User: The target is a Gag protein from Popillia japonica, possibly a single domain of it: MEFKPQIEQLQGLNNWSRWRRQVELLLQHQEVLDIVKGNKGPPEVPDVKEPDAVKSKYEHDYKIFNKGEALAQLILVSSMNDMNIDLTTATCKSASEIWNKLLSVYEQSSGQRVDLIG

The starting binder is a nanobody: EVQLVESGGGLVQAGGSLRLSCAASGSTLSSFLLRWYRQAPGKQRELVASIRDSGSTVYVDSVKGRFTISRDNAENTLYLQMNSLKPEDTAVYYCWDLLLAAESGFYWGQGTQVTVSS

Computed backbone of the complex, before any changes:
């Protein structure tokens, strides 16, 4: 499915908080936020001696995971300007690594985040 | 079903060169983000190089100046030119296409073995 998110691109610290909120909502809507946060990983590789049914379930689950992982990366990368894409793609191989890199750059540079009271 | 097919690997002496190729069977390579990864025995799969739709390229430090990622749209082929090869470059090399992965959920291909002898 082609998707063109209506999220302004991440430029830097000046729009980090707004961008983060919008992209997290999109990732949640696409059911890939748990992959981005590192709470969901690839399925366990079955033992070579397992029955074909177990191996087939693994192949199915792995395809689903890989599609979600790639979708998460696509959403993140398509929502950033070239500088941030280059910053993250130089060393990061997964959506969660991209996310943690952005957090390390933009959350650690802010002294204190203002939380909403609700 | 879309598969990425890597080729061009082999055994080469240190200091030598190899050119790896990648094509998509059943589809065309996208223009958005293409990468080469490698996996040495007992190690995690690691990013080697990326090329974007903008033409921007990124390399990990260990291959900068020695490897060149490129694409040929007329041949629908991604390349990795590897020069000044070292024994630590020994690995199975895999290509990867972000948009195809997000759309189809395909698995990694078989890769192409590169072995660099001292």
């Amino acid at each position: 499915m082609e998707f063109k998110p209506q999220i302004e691109q991440l430029q830097g610290l000046n729009n980090w908080s707004r961008w983060r909120r919008q992209v997290e909502l999109l990732l949640q809507h696409q059911e890939v936020l748990d992959i981005v946060k590192g709470n969901k990983g690839p399925p366990e590789v079955p033992d070579v001696k397992e029955p074909d049914a177990v191996k087939s379930k693994y192949e199915h689950d792995y395809k689903i995971f890989n599609k979600g992982e790639a979708l998460a990366q696509l959403i993140l990368v398509s929502s950033m300007n070239d500088m941030n894409i280059d910053l993250t793609t130089a060393t990061c191989k997964s959506a969660s690594e991209i996310w943690n890199k952005l957090l390390s750059v933009y959350e650690q540079s802010s002294g204190q985040r203002v939380d909403l009271i609700g | 079903e879309v598969q990425l097919v890597e080729s061009g690997g082999g055994l080469v002496q240190a200091g030598g060169s190899l050119r790896l190729s990648c094509a998509a069977s059943g589809s065309t390579l996208s223009s958005f983000l293409l990468r080469w990864y490698r996996q040495a025995p007992g190690k995690q799969r690691e990013l080697v190089a990326s090329i974007r739709d903008s033409g921007s390229t990124v390399y990990v430090d260990s291959v900068k100046g020695r490897f060149t990622i490129s694409r040929d749209n007329a041949e629908n082929t991604l390349y990795l030119q590897m020069n000044s090869l070292k024994p630590e470059d020994t690995a199975v090399y895999y290509c990867w296409d972000l948009l195809l992965a997000a759309e189809s959920g395909f698995y990694w291909g078989q890769g192409t073995q590169v072995t660099v002898s001292s």

Where do they meet?

Reply: Mainly on the target's helices, from K63 through A70, Q73 and L74 to D82, D86 and A90, with Q9 and K93 in loops. The nanobody's CDR3 covers the stretch around L74, while CDR2 reaches D82 to A90. Numbering runs sequentially along each chain, without an antibody scheme. All structures and binding effects here are model predictions, so experiments could show otherwise. Each mutant is compared with the parent, the best design so far.

User: What does R to V at position 35 in the binder's CDR1 do?

Reply: It is predicted to weaken binding. R35 hydrogen-bonds to the target's Q73, which short, nonpolar valine cannot do, and the mutant has no reliable pose.

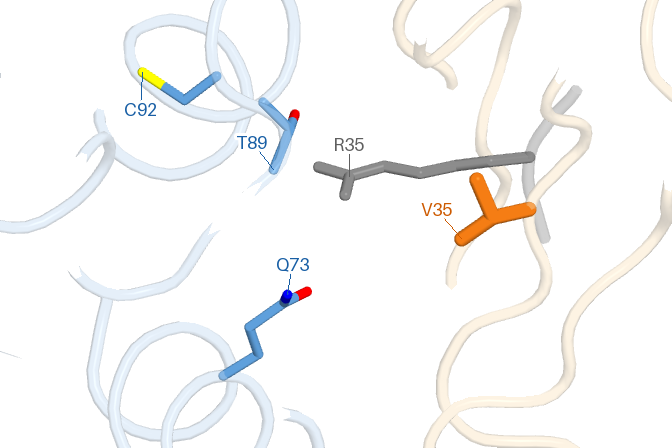
R to V at position 35, with the old side chain gray, the new one orange, and target residues Q73, T89 and C92 blue. Only one of the repeated predictions is pictured each time, with dashes for its possible hydrogen bonds; the description keeps to bonds found in a majority of the models.

User: And G to P at position 105, in CDR3?

Reply: Predicted binding is much weaker. G105 only grazes the target's K63, N66 and K67, yet with proline the docking becomes uncertain. The loop may need a backbone shape that proline forbids.

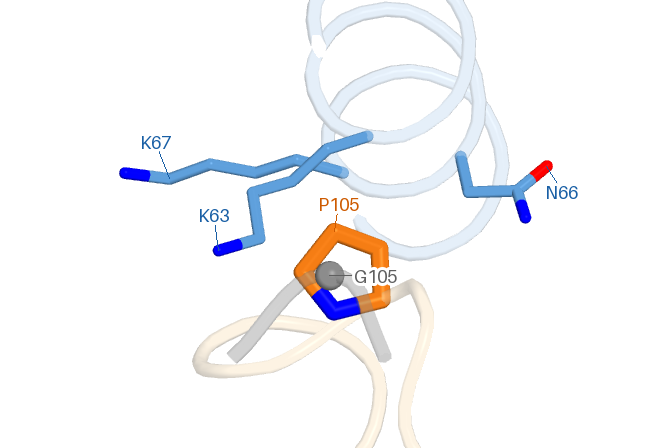
G to P at position 105, with target K63, N66 and K67.

User: What about L to F at position 98, also in CDR3?

Reply: This mutant is expected to be a much weaker binder. L98 nestles against the target's A70, Q73 and L74, whereas phenylalanine yields no dependable complex. Its rigid ring probably suits that space poorly.

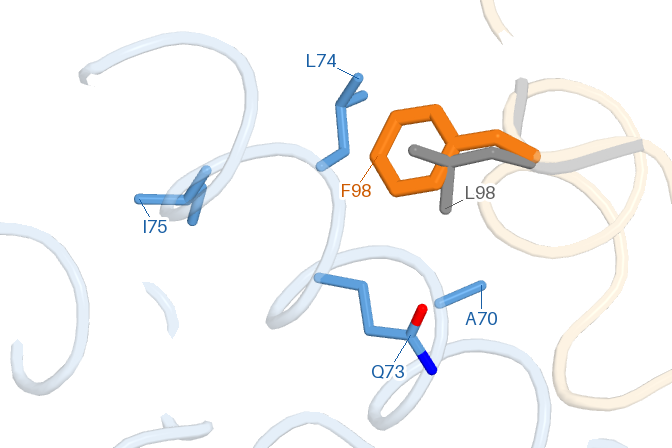
L to F at position 98, overlaid on the parent's pose, with target A70, Q73, L74 and I75.

User: How does S to Y at position 104 fare?

Reply: The predicted effect is negative. S104 in CDR3 just brushes the target's K63, and the tyrosine mutant cannot be placed reliably. So faint a contact doesn't explain the loss.

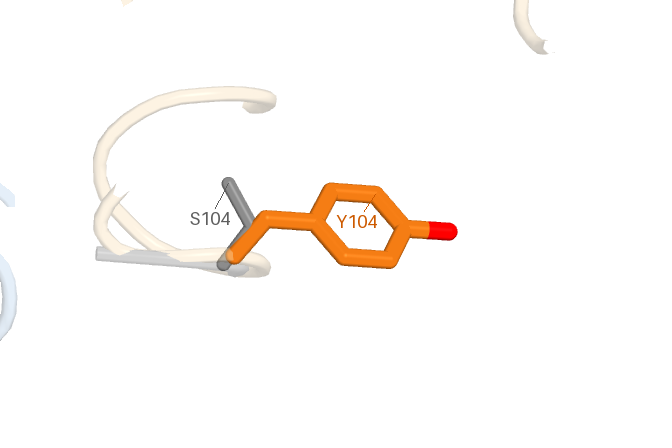
S to Y at position 104, with no target residue near enough to draw.

User: And V to A at position 58, in CDR2?

Reply: Predicted binding is stronger, and this mutant becomes the parent. Both side chains rest on the target's A90. The smaller one may allow a closer fit, though the contacts don't show why it helps.

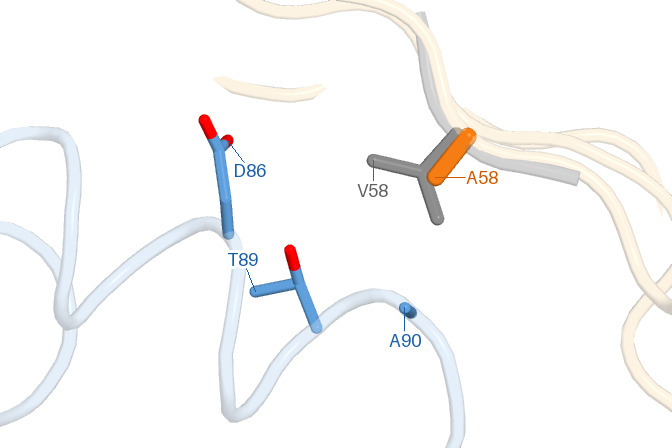
V to A at position 58, with target D86, T89 and A90.

User: What happens with R to T at position 52, in CDR2?

Reply: It is expected to be a weaker binder. Threonine keeps arginine's packing against the target's I85 but loses the salt bridge to D82. The binder's R35 regains its hydrogen bond to Q73, apparently too little to offset the missing charge pair.

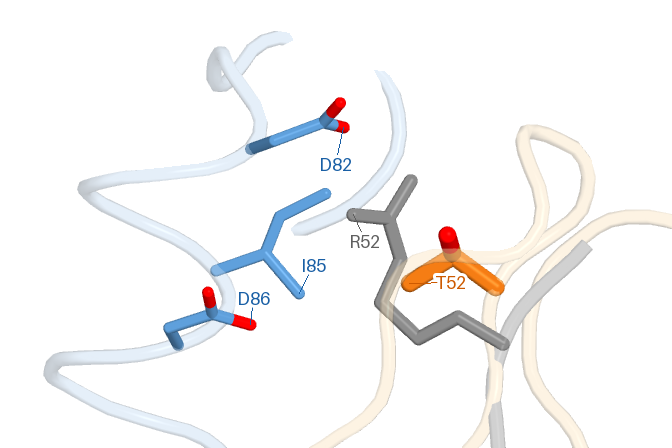
R to T at position 52, with target D82, I85 and D86.

User: What about L to V at position 98?

Reply: The predicted effect is strongly negative, and no trustworthy pose emerges. Valine may be too short to reach across the target's A70, Q73 and L74 as leucine does. With both larger and smaller hydrophobic residues faring badly, shape seems to matter.

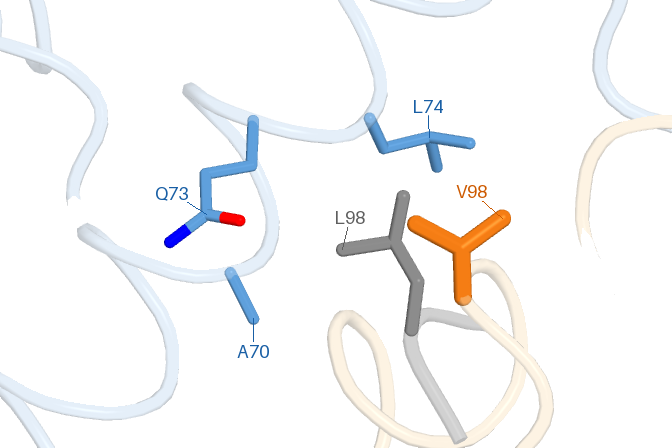
L to V at position 98, with target A70, Q73 and L74.

User: And S to T at position 31, in CDR1?

Reply: Predicted binding is far weaker, with the binder's placement left in doubt. S31 has no lasting contact with the target, so the interface offers no explanation.

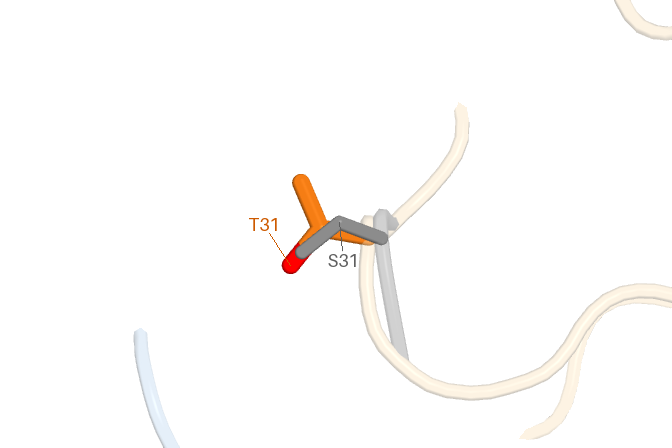
S to T at position 31, overlaid on the parent's pose, with no target residue in range.

User: What if S to Y at position 50, L to R at position 100 and F to E at position 106 come together?

Reply: They are predicted to strengthen binding, and all three carry forward. In CDR2, S50 hardly reaches the target's T89, while Y50 lies against T89 and A90, hydrogen-bonding to T89 and the A90 backbone. In CDR3, E106 forms a salt bridge with the target's K63 where phenylalanine had no steady contact, and position 100 stays clear of the target. The binder's A102 also picks up L71, and its Y107 engages N66 and A70. Broader coverage plausibly helps, but no single replacement can be credited.

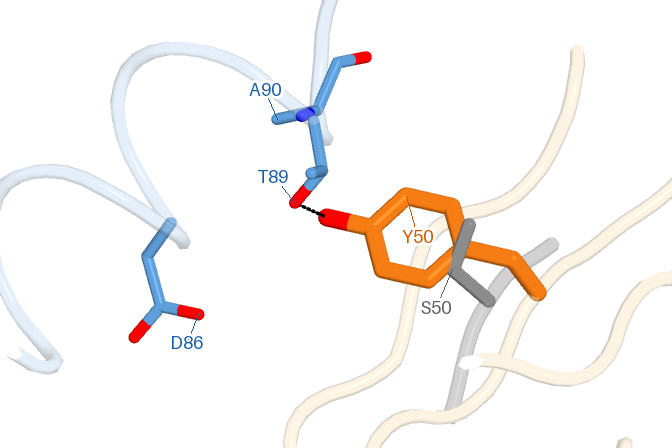
S to Y at position 50, with target D86, T89 and A90.

User: How about F to I at position 32, L to Q at position 98, L to Y at position 99 and Y to M at position 107?

Reply: This mutant is expected to be a far weaker binder. In CDR1, I32 loosens phenylalanine's hold on the target's L74 and S78. Q98 hydrogen-bonds to the A70 backbone but puts a polar group beside L74. Y99, like leucine, only skims the target, and M107 gives up N66 and A70. The binder's Y50 also loses its T89 hydrogen bond and A90 packing, despite gains elsewhere. Disturbing L98 is a plausible cause, though not isolated here.

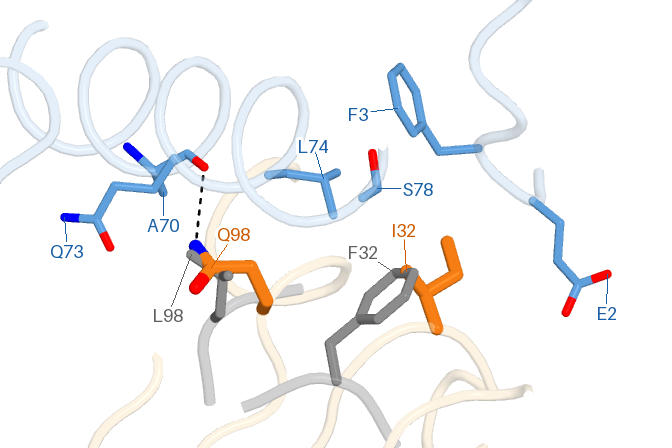
L to Q at position 98 and F to I at position 32, with target residues including A70, Q73, L74 and S78.

User: What does R to T at position 52 do in this parent?

Reply: Here predicted binding is much weaker. R52 now forms salt bridges with both D82 and D86 on the target, and threonine retains only the I85 contact. Losing two charge pairs may explain the larger penalty, even though the binder's L98 gains V77.

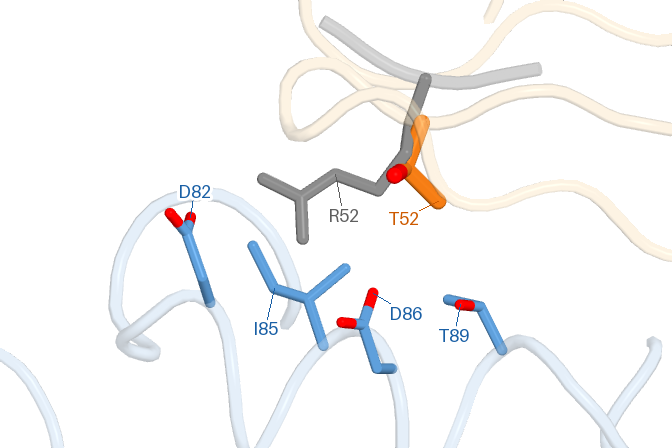
R to T at position 52, with target D82, I85, D86 and T89.

User: And S to W at position 30, F to W at position 32, S to H at position 56 and L to F at position 99?

Reply: The predicted effect is negative. Position 30 stays off the target. W32 keeps L74 and S78 and adds the target's F3 and K4, while F99 settles on F3, which leucine only grazed. H56 preserves serine's hydrogen bond to D86 and leans on D82. However, the binder's Y50 again loses its T89 hydrogen bond and A90 packing. The added bulk brings contacts without a predicted benefit, and the cause is unclear.

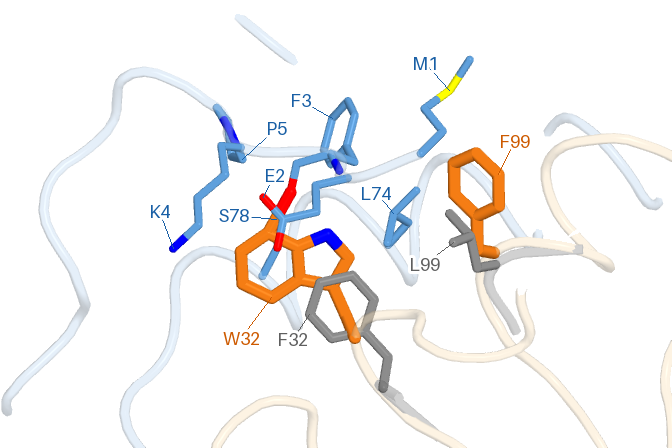
F to W at position 32 and L to F at position 99, with target residues including F3, K4, L74 and S78.

User: What about W to F at position 96, in CDR3?

Reply: It is expected to be a stronger binder and becomes the parent. W96 by now only brushes the target's Q73, and F96 makes no steady contact. The contacts don't explain the gain. The binder's Y50 loses the same T89 and A90 interactions here too, so they appear dispensable.

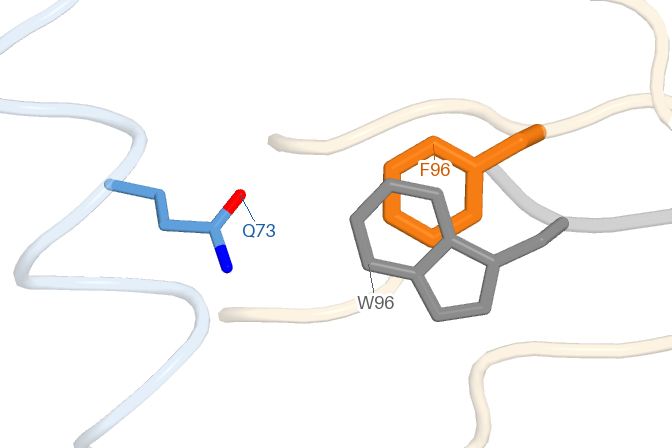
W to F at position 96, with target Q73.

User: And R to V at position 52, L to D at position 99 and E to D at position 103?

Reply: They are predicted to weaken binding sharply, leaving no credible pose. In the parent, L99 lightly touches the target's M1, F3 and L74, E103 skims K67, and R52 pairs with D86. Losing that salt bridge fits the threonine results, though a new charge near L74 could also hurt.

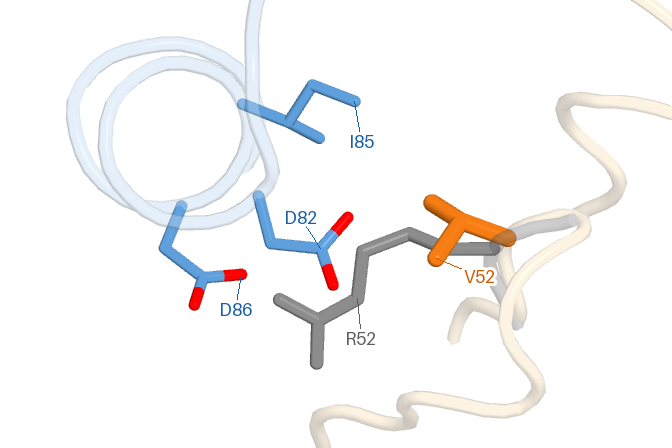
R to V at position 52, overlaid on the parent's pose, with target D82, I85 and D86.

User: How do F to N at position 32, R to L at position 35 and A to V at position 101 fare?

Reply: Predicted binding is much weaker, and the docking is unresolved. The parent's F32 rests on the target's L74 and S78, R35 grazes Q73 and T89, and A101 grazes K67 and A70. Removing R35 was unfavorable alone, so it may contribute, but the three effects can't be separated.

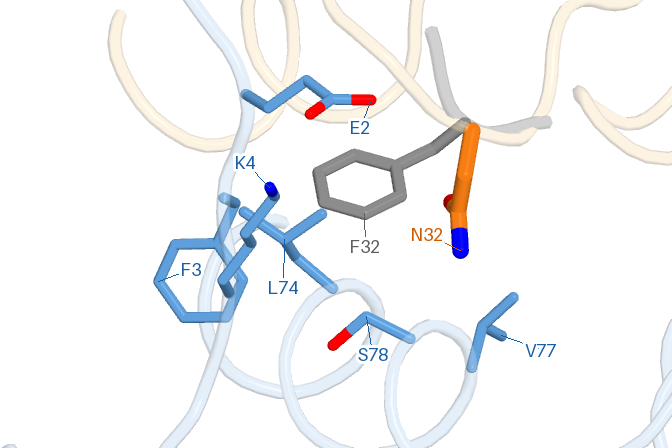
F to N at position 32, overlaid on the parent's pose, with target residues including L74, V77 and S78.

User: What about F to T at position 32, S to Q at position 54, L to P at position 99 and Y to G at position 107?

Reply: The predicted effect is positive, and all four pass into the parent. P99 sits against the target's L74, which leucine only brushed. T32 lets go of L74 and S78, G107 leaves N66 and A70, and Q54 trades serine's hydrogen bond to D82 for a faint touch on Q9. Meanwhile the binder's D53 gains S78, A102 gains L74, and E103 gains a backbone hydrogen bond to K67, though E106 stops packing against K63. CDR3 may be reseating more snugly, but the credit belongs to the set.

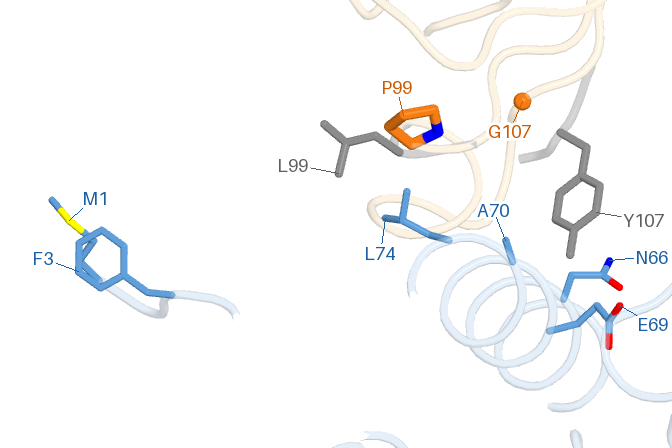
Y to G at position 107 and L to P at position 99, with target residues including N66, A70 and L74.

User: And A to W at position 102, in CDR3?

Reply: It is predicted to weaken binding greatly. A102 tucks against the target's A70, L71 and L74, and tryptophan gives no convincing complex, probably because its large ring cannot fit there.

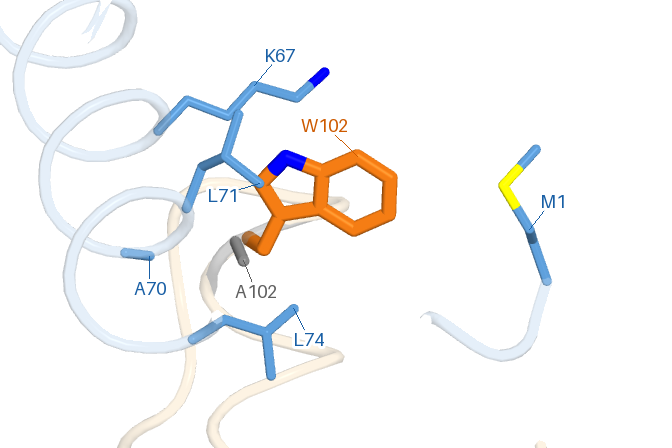
A to W at position 102, with target residues including K67, A70, L71 and L74.

User: Which design is best overall?

Reply: The one carrying T32, Y50, Q54, A58, F96, P99, R100, E106 and G107. It is expected to be a much stronger binder than the start, and its modelled interface is confident: EVQLVESGGGLVQAGGSLRLSCAASGSTLSSTLLRWYRQAPGKQRELVAYIRDQGSTAYVDSVKGRFTISRDNAENTLYLQMNSLKPEDTAVYYCFDLPRAAESGEGWGQGTQVTVSS

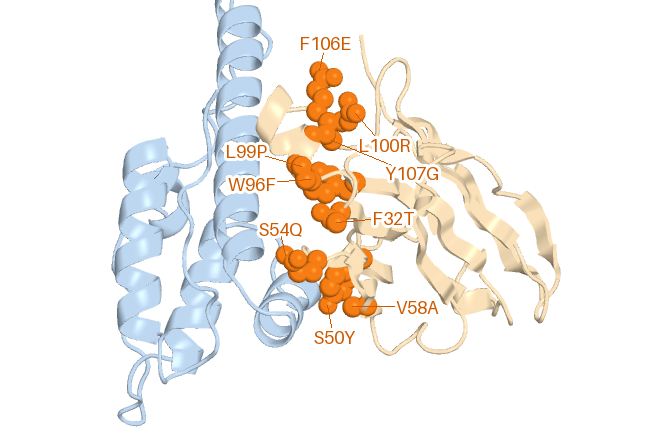
The final complex, with the target pale blue, the binder pale orange, and side chains that differ from the start as orange spheres.

User: What does this target want from a binder?

Reply: The predictions favor compact nonpolar side chains on the target's A70, L71 and L74 patch: leucine specifically at binder position 98 and alanine at 102, with P99 alongside. They also favor arginine at 52, facing the target's acidic D82 and D86. Around these anchors, the binder's Y50 and S56 hydrogen-bond to D86 and D82, framework L47 covers T89 and A90, and Q44 reaches K93. Smaller side chains are preferred at 58 and 96.

The predictions argue against removing the charge at 52, resizing 98, adding bulk at 102 or 104, and putting proline at 105. They also favor keeping S31 and R35, although neither is prominent in the final interface.